# Redesigning a nanobody against a DUF3299 protein

The target is a DUF3299 domain-containing protein from Alteromonadales: MHKPVKHTPDINFKSIEWIDLIPKNDLDALLNPPDYIAEIKDGSIEDQMESQIQNAISAANDDRYQQALVSINVIPEMDKQAVKIPGFIVPLEFNEDETVTQFFLVPYFGACIHQPPPPPNQIIFVNYPKGLLLESLYNPFGISGVLSTSVIQNDMATAAYTMEVLHYEIYTE

The starting nanobody, numbered sequentially rather than by an antibody scheme: QVQLQESGGGLVQPGGSLRLSCAASGTISFFLKAGWYRQAPGKERELVASILGLSKTKYAESVEGRFTISRDNVKNTLYLQMNSLKPEDTAMYYCRDRLLDSWGQGTQVTVSS

Co-folded model of the target and the binder:
Amino acid sequence: MHKPVKHTPDINFKSIEWIDLIPKNDLDALLNPPDYIAEIKDGSIEDQMESQIQNAISAANDDRYQQALVSINVIPEMDKQAVKIPGFIVPLEFNEDETVTQFFLVPYFGACIHQPPPPPNQIIFVNYPKGLLLESLYNPFGISGVLSTSVIQNDMATAAYTMEVLHYEIYTE
Amino acid sequence: QVQLQESGGGLVQPGGSLRLSCAASGTISFFLKAGWYRQAPGKERELVASILGLSKTKYAESVEGRFTISRDNVKNTLYLQMNSLKPEDTAMYYCRDRLLDSWGQGTQVTVSS
């Protein structure tokens, strides 16, 4: 006779990294930040023409870089995927017992706190009514759940992904 | 390292008002789990008002209805608006960010006739 089967089989979460969430063209733009040419030596003849060409190149690169910093472009294949991703928690709402019920998951400590927010495709909004115990912003977490491509914006940042969390743990690796 | 600096304290008559400010430096902080505490001479430090997340606030019973905690994310500042001040409100007032585990240096509030 068959033994009773547990009603909740294990979900196999695919471990991903934040780079898996950013489209190639946005990543390329972020990897080529604008150079400031303000320290160029002052020449006269061809230096002024060369400087104008460099200014135009720097302006074009700055435009692509600035667009990537606020990009909501996503990887469509990540929608509705069961994933695990490491990150840091920026709490937004709390239960009465002071557990976190809404937060942004971000790729590095200090995002949205010490530094401006990451691009929207590098932020995940999480609604977790059960509450997550957060004792310090310095604690890294591994967050496992179902990722979705949707945009959430508030005063702190814009996220291009959301997640329904199924499991969390302090990330000790 | 975050540093918190209070300001806005001083001497005020009963019934008066003061607005305390707590500025954070060295960080972009939204005071997501933060509060104001006070300590009168010879007494223990007590919670006056707290803010949790984007919207939740709590107040000590002795100040509810008179004090309002708020924050300004653009200025990176936590506020305590204190109205209808009483002599019992005389204390050193401290701000605290509980997620960064940081205290300010304090600002004195004295309510005296």

All structures and binding changes here are computed predictions, not laboratory measurements.

## Trial 1: L54→N

L54, in the binder's CDR2, lies against target L92, and their backbones share a hydrogen bond. If you make it asparagine, predicted binding goes down. No reliable pose emerges, which suggests that the backbone pairing needs hydrophobic support. The starting design remains the template, our best design so far.

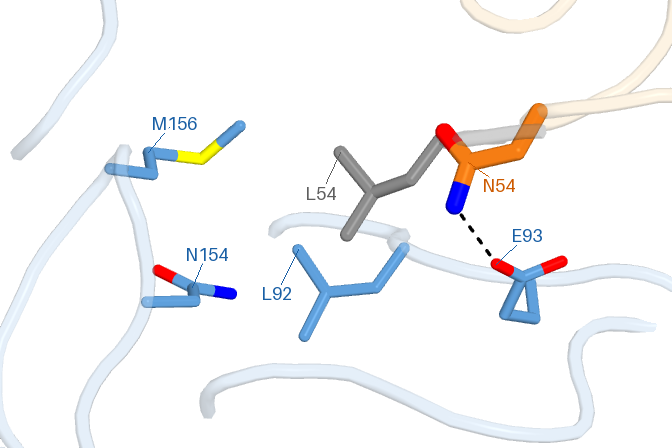
L54→N near target L92, E93, N154 and M156, with the old side chain gray, the new one orange and target residues blue. The close-ups each come from a single predicted structure, whose polar contacts are dashed; the text follows the consensus of the predictions, so the two can differ.

## Trial 2: F30→S + L54→F + S55→T + K56→R

In CDR1, F30 rests on target M156. In CDR2, L54 pairs with target L92, S55 hydrogen-bonds to target E93, and K56 grazes target F94. The verdict is improved predicted binding, and all four replacements enter the template.

S30 only brushes target I113, but F54 now reaches target M156 while keeping the L92 contacts. T55 preserves the E93 bond, and R56 adds a hydrogen bond to the target's F94 backbone and a salt bridge to its E96. The larger hydrophobe and longer cation plausibly help, though neither is tested alone.

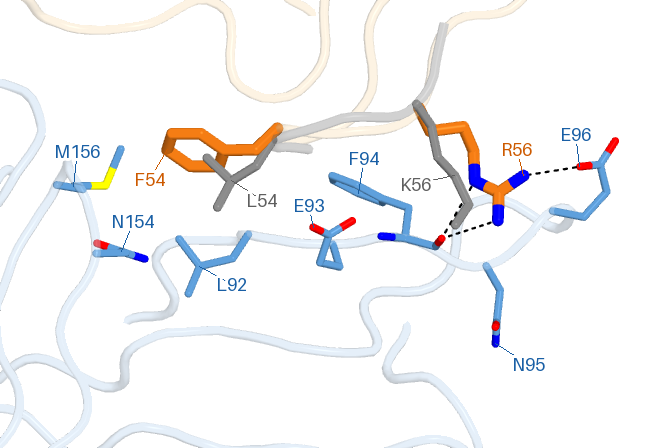
L54→F and K56→R with target L92 through E96, N154 and M156.

## Trial 3: S29→F + K33→I + F54→V + R56→Y

In CDR1, S29 skims target C112 and I113, while K33 lies against target F94 and salt-bridges target E98. Binder F54 and R56 hold the contacts just described. Relative to the template, this variant probably binds far worse. It has no dependable pose, perhaps because two cations facing target glutamates disappear together.

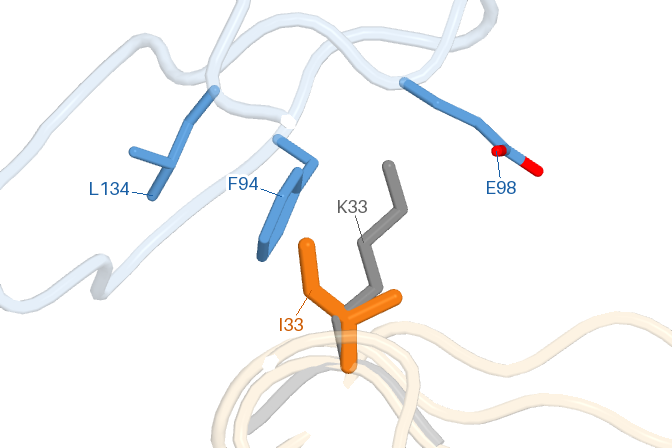
K33→I laid onto the template's pose, beside target F94, E98 and L134.

## Trial 4: L32→F + G53→L + R98→H + L99→R

Binder L32 contacts target P91 and I113, and G53 sits lightly against target L92 and F94. In CDR3, R98 salt-bridges target E98, while L99 nestles among target P91, L134 and L137, pairing backbones with the last. Given these replacements, expected binding is greatly diminished. The model cannot place the binder with confidence; crowding, or a charge in a hydrophobic patch, could be responsible.

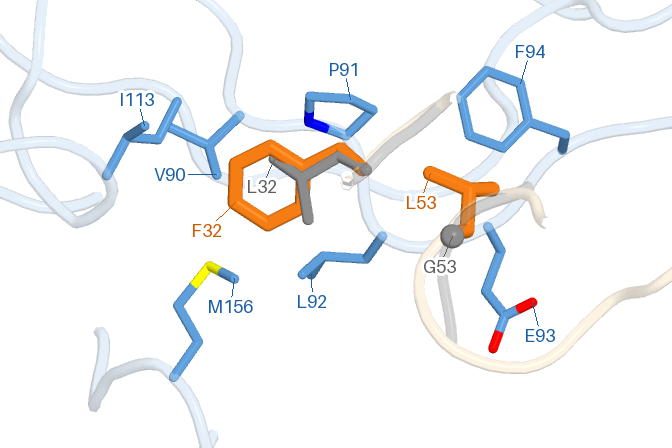
L32→F and G53→L laid onto the template's pose, near target V90 through F94, I113 and M156.

## Trial 5: L32→I

Here CDR1's L32, against target P91 and I113, becomes its isomer. If you make this one replacement, predicted binding falls sharply. No convincing pose survives. Hydrophobicity hardly changes, so I suspect shape: isoleucine branches nearer the backbone and may not fit the same space.

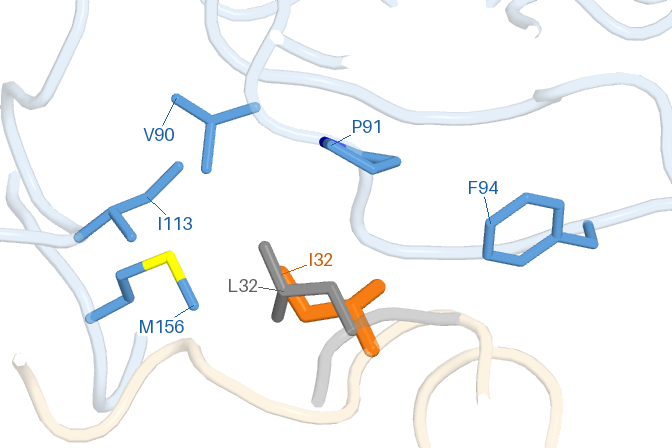
L32→I among target V90, P91, F94, I113 and M156.

## Trial 6: I28→V + T55→S + R56→M + L99→N

CDR1's I28 leans on target I113 and H114. Binder T55 and R56 engage target E93 and E96, respectively, and L99 fills the patch around target L137. The computed verdict is greatly reduced binding. With no trustworthy pose, I can only suggest the lost salt bridge and a polar amide facing hydrophobic surface.

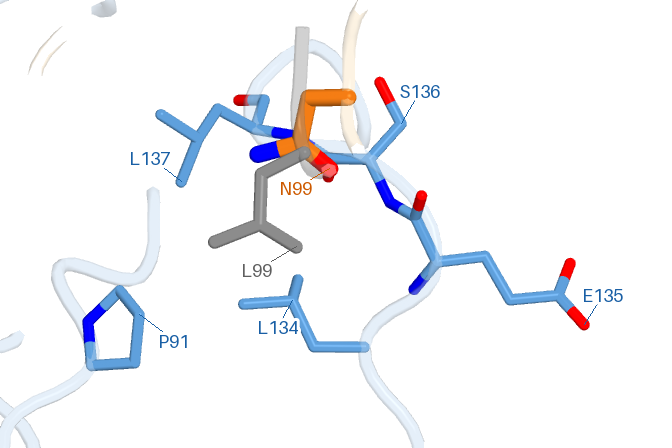
L99→N laid onto the template's pose, by target P91 and L134 through L137.

## Trial 7: K33→F + L52→N + R56→Q + L100→W

Binder K33 and L52 both contact target F94 and E98, R56 pairs with target E96, and CDR3's L100 touches target L137 and Y138. Against the template, this combination is predicted to bind much worse. Its placement is uncertain, and the effects of lost charge and altered packing cannot be separated.

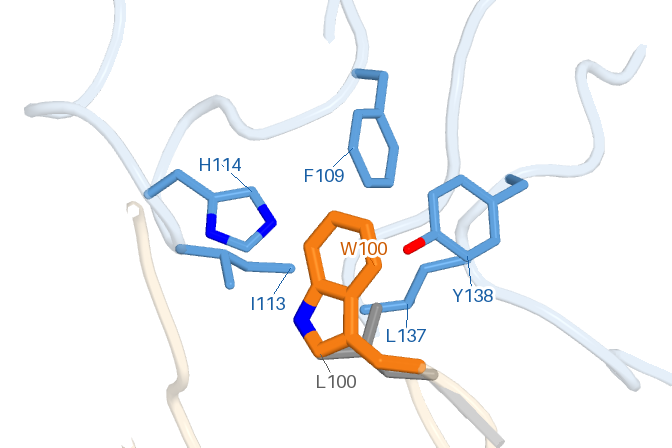
L100→W laid onto the template's pose, near target F109, I113, H114, L137 and Y138.

## Trial 8: L32→N + G53→F + F54→M + R98→F

Binder L32 meets target P91 and I113, G53 and F54 lie by target L92, and R98 pairs with target E98. Given all four replacements, the model expects much weaker binding. It finds no secure pose. A ring replacing glycine could distort CDR2, but a hydrophobe and a salt bridge are also removed.

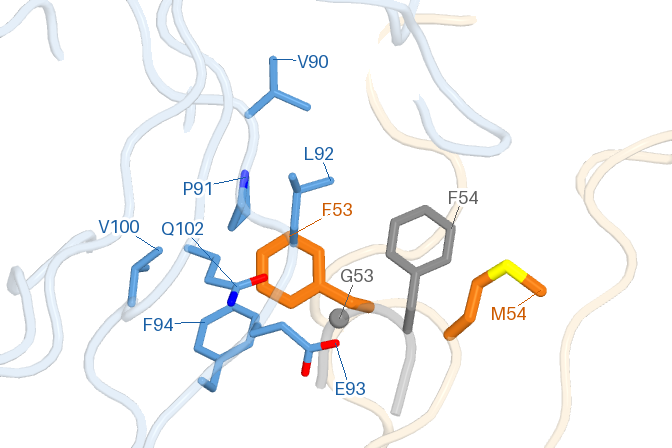
F54→M and G53→F laid onto the template's pose, along target V90 through F94, V100 and Q102.

## Trial 9: K33→L + F54→Y + T55→R + K58→N

Binder K33 and K58 both salt-bridge target E98, and K58 also bonds to the target's E96 backbone. F54 covers target L92 and M156, and T55 bonds to target E93. Make these replacements and modelled binding drops steeply. The pose is unresolved; taking two lysines away from one glutamate is a possible cause.

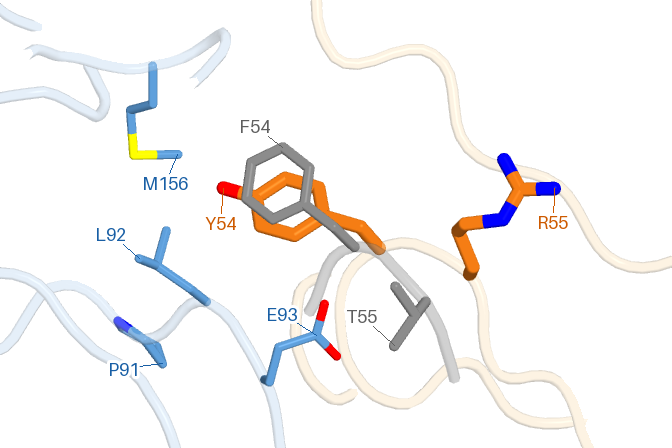
F54→Y and T55→R beside target P91, L92, E93 and M156.

## Trial 10: K58→N

This trial isolates CDR2's K58, with its links to target E96 and E98. The verdict is reduced predicted binding. N58 makes no consistent contact with the target, presumably because the shorter, neutral amide lacks lysine's reach and its attraction to this acidic surface.

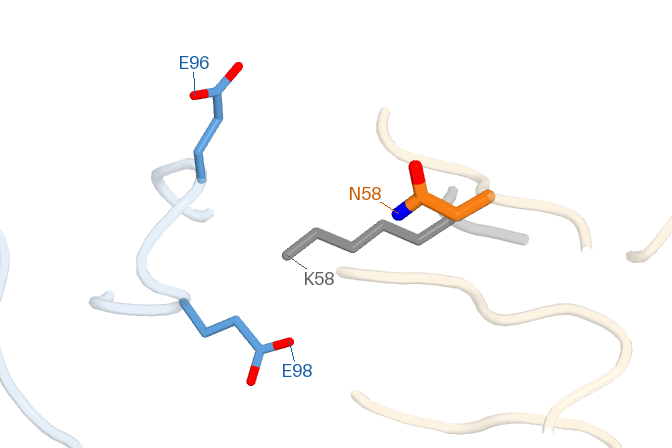
K58→N with target E96 and E98.

## Trial 11: L52→I + G53→S + R56→S + L99→I

Binder L52, G53 and R56 gather around target F94, while L99 contacts target P91, L134 and L137. Compared with the template, binding is predicted to be far poorer. No clear pose remains. R56's salt bridge is gone, and either isoleucine might also disturb the packing.

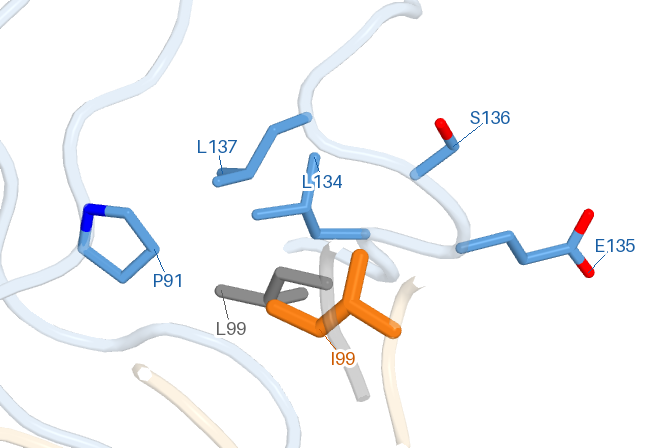
L99→I beside target P91 and L134 through L137.

## Trial 12: T55→R

CDR2's T55 hydrogen-bonds to target E93. Given arginine here, the model expects greatly diminished binding. It cannot settle on a pose, despite the complementary charge. Serine and threonine both make the bond, so the site probably suits a small hydroxyl side chain better than a long cation.

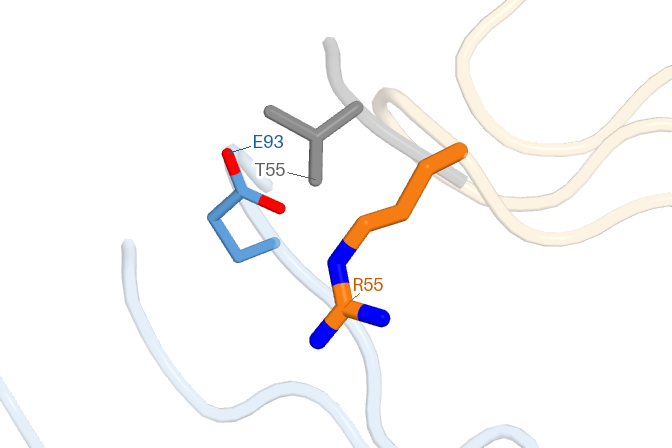
T55→R with target E93.

## Trial 13: K33→F

Binder K33 lies against target F94 and offers its charge to target E98. If you put phenylalanine there, predicted binding goes far down. The binder has no reliable placement. A ring could in principle pack with F94, but it cannot form the salt bridge, and its width may be awkward.

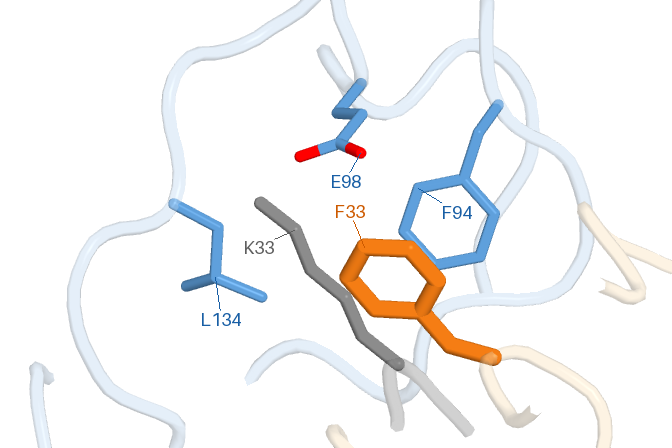
K33→F near target F94, E98 and L134.

## Trial 14: L99→P

Binder L99 combines packing against target P91, L134 and L137 with a backbone hydrogen bond to L137. The computed verdict on proline is reduced binding.

The pose shifts, leaving P99 just grazing target E135. Binder S30 picks up target L137 and Y138, but L32 loses target P91, and K33 loses its packing with target F94 and E98. Proline lacks both leucine's reach and a backbone NH, which may loosen the CDR3 anchor.

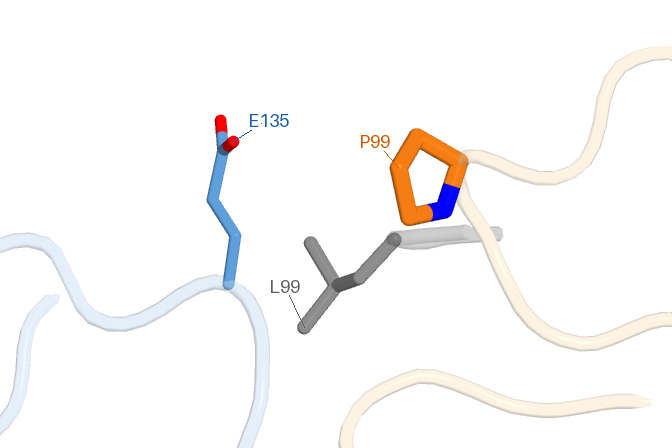
L99→P near target E135, with the old binder laid onto the new pose.

## Trial 15: L52→I

CDR2's L52 sits against target F94 and E98. Relative to the template, the isoleucine variant probably binds much worse. The model offers no credible pose. As at binder position 32, moving a branch is enough, which points to a close steric fit.

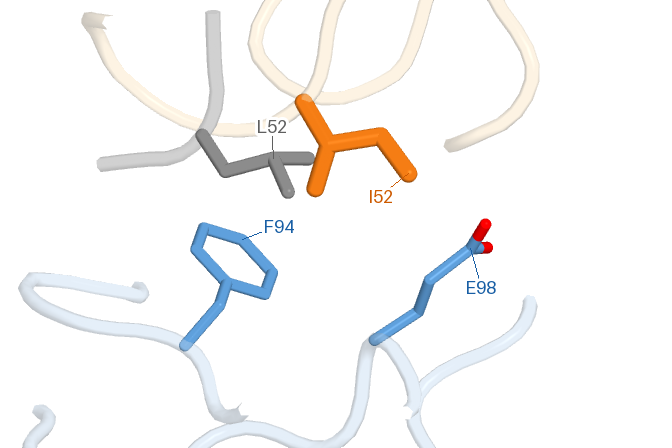
L52→I beside target F94 and E98.

## Trial 16: S29→L + K33→R + F54→Y + L99→N

Binder S29 lightly touches target C112 and I113, K33 bridges to target E98, F54 covers target L92 and M156, and L99 holds the patch at target L137. With these replacements, expected binding is severely diminished. No firm pose is available to explain why. Charge is preserved, so added bulk or the polar N99 is a likelier cause.

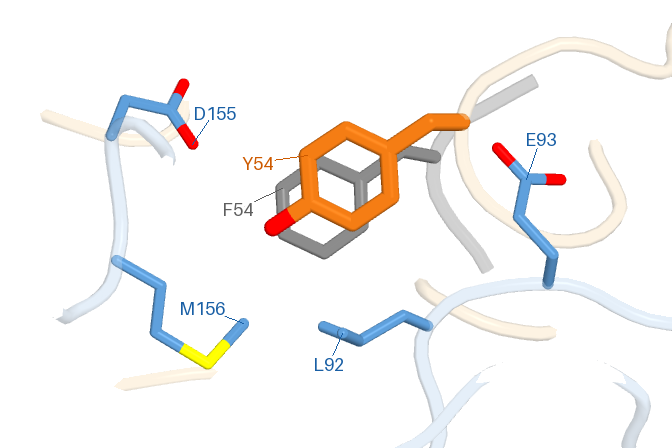
F54→Y with target L92, E93, D155 and M156.

## Trial 17: S29→F

Binder S29, in only glancing contact with target C112 and I113, now changes alone. If you make it phenylalanine, predicted binding goes up greatly, and this variant becomes the template.

F29 packs against target D155 and M156 and pairs backbones with target I113. Binder I28 gains target C112 and Q115, and F54 gains a backbone hydrogen bond to target E93. In exchange, binder L32, F54 and L99 lose their packing with target P91, M156 and L134, respectively. The ring probably covers surface that serine could not reach, reseating CDR1. The same replacement was present in trial 3, where its companions evidently masked the benefit.

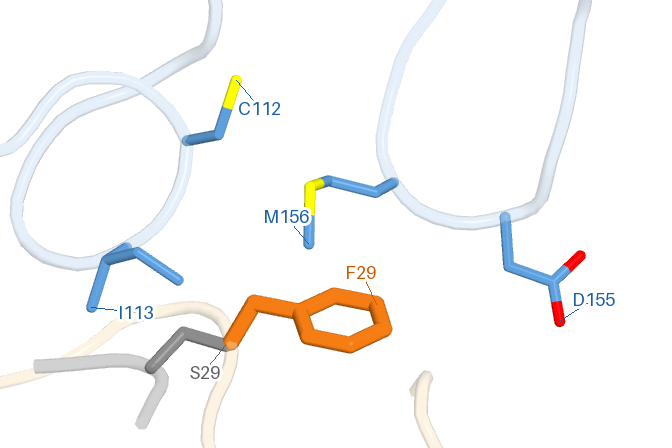
S29→F with target C112, I113, D155 and M156.

## The resulting design and what the target favors

The best design carries S29→F + F30→S + L54→F + S55→T + K56→R. It has a confidently modelled interface and is predicted to bind far better than the start.

Its sequence: QVQLQESGGGLVQPGGSLRLSCAASGTIFSFLKAGWYRQAPGKERELVASILGFTRTKYAESVEGRFTISRDNVKNTLYLQMNSLKPEDTAMYYCRDRLLDSWGQGTQVTVSS

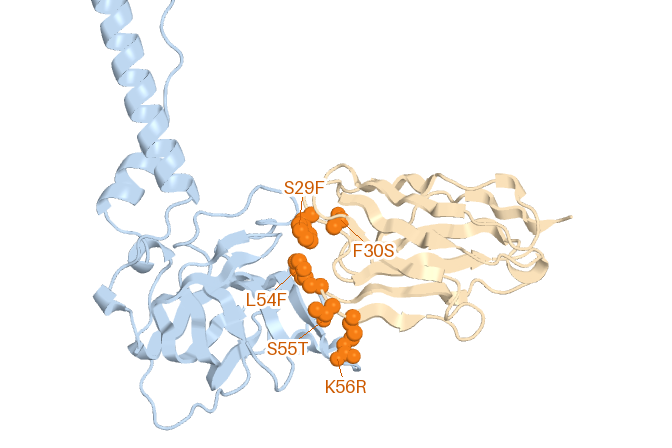
The whole final complex, target pale blue and binder pale orange, with side chains that differ from the start as orange spheres.

The predictions favor hydrophobic side chains beside backbone hydrogen bonds. Binder I28 and F29 provide this at the target's I113 loop, with the ring extending to target M156, and F54 does so at target L92. Only F29 has its benefit isolated. Leucine is favored at binder positions 32, 52 and 99, against target M156, F94 and the P91/L137 patch, respectively.

Along the target's acidic stretch, the predictions favor binder K33 and R98 facing target E98, R56 facing target E96, and a small hydroxyl at binder position 55 for target E93. Binder K58 also looks worth keeping, although it is not among the final contacts.

The replacements to avoid, each predicted to weaken binding on its own, are isoleucine at binder position 32 or 52, phenylalanine at 33, asparagine at 54 or 58, arginine at 55 and proline at 99. Matching hydrophobicity or charge appears to help only when the side chain's shape also fits.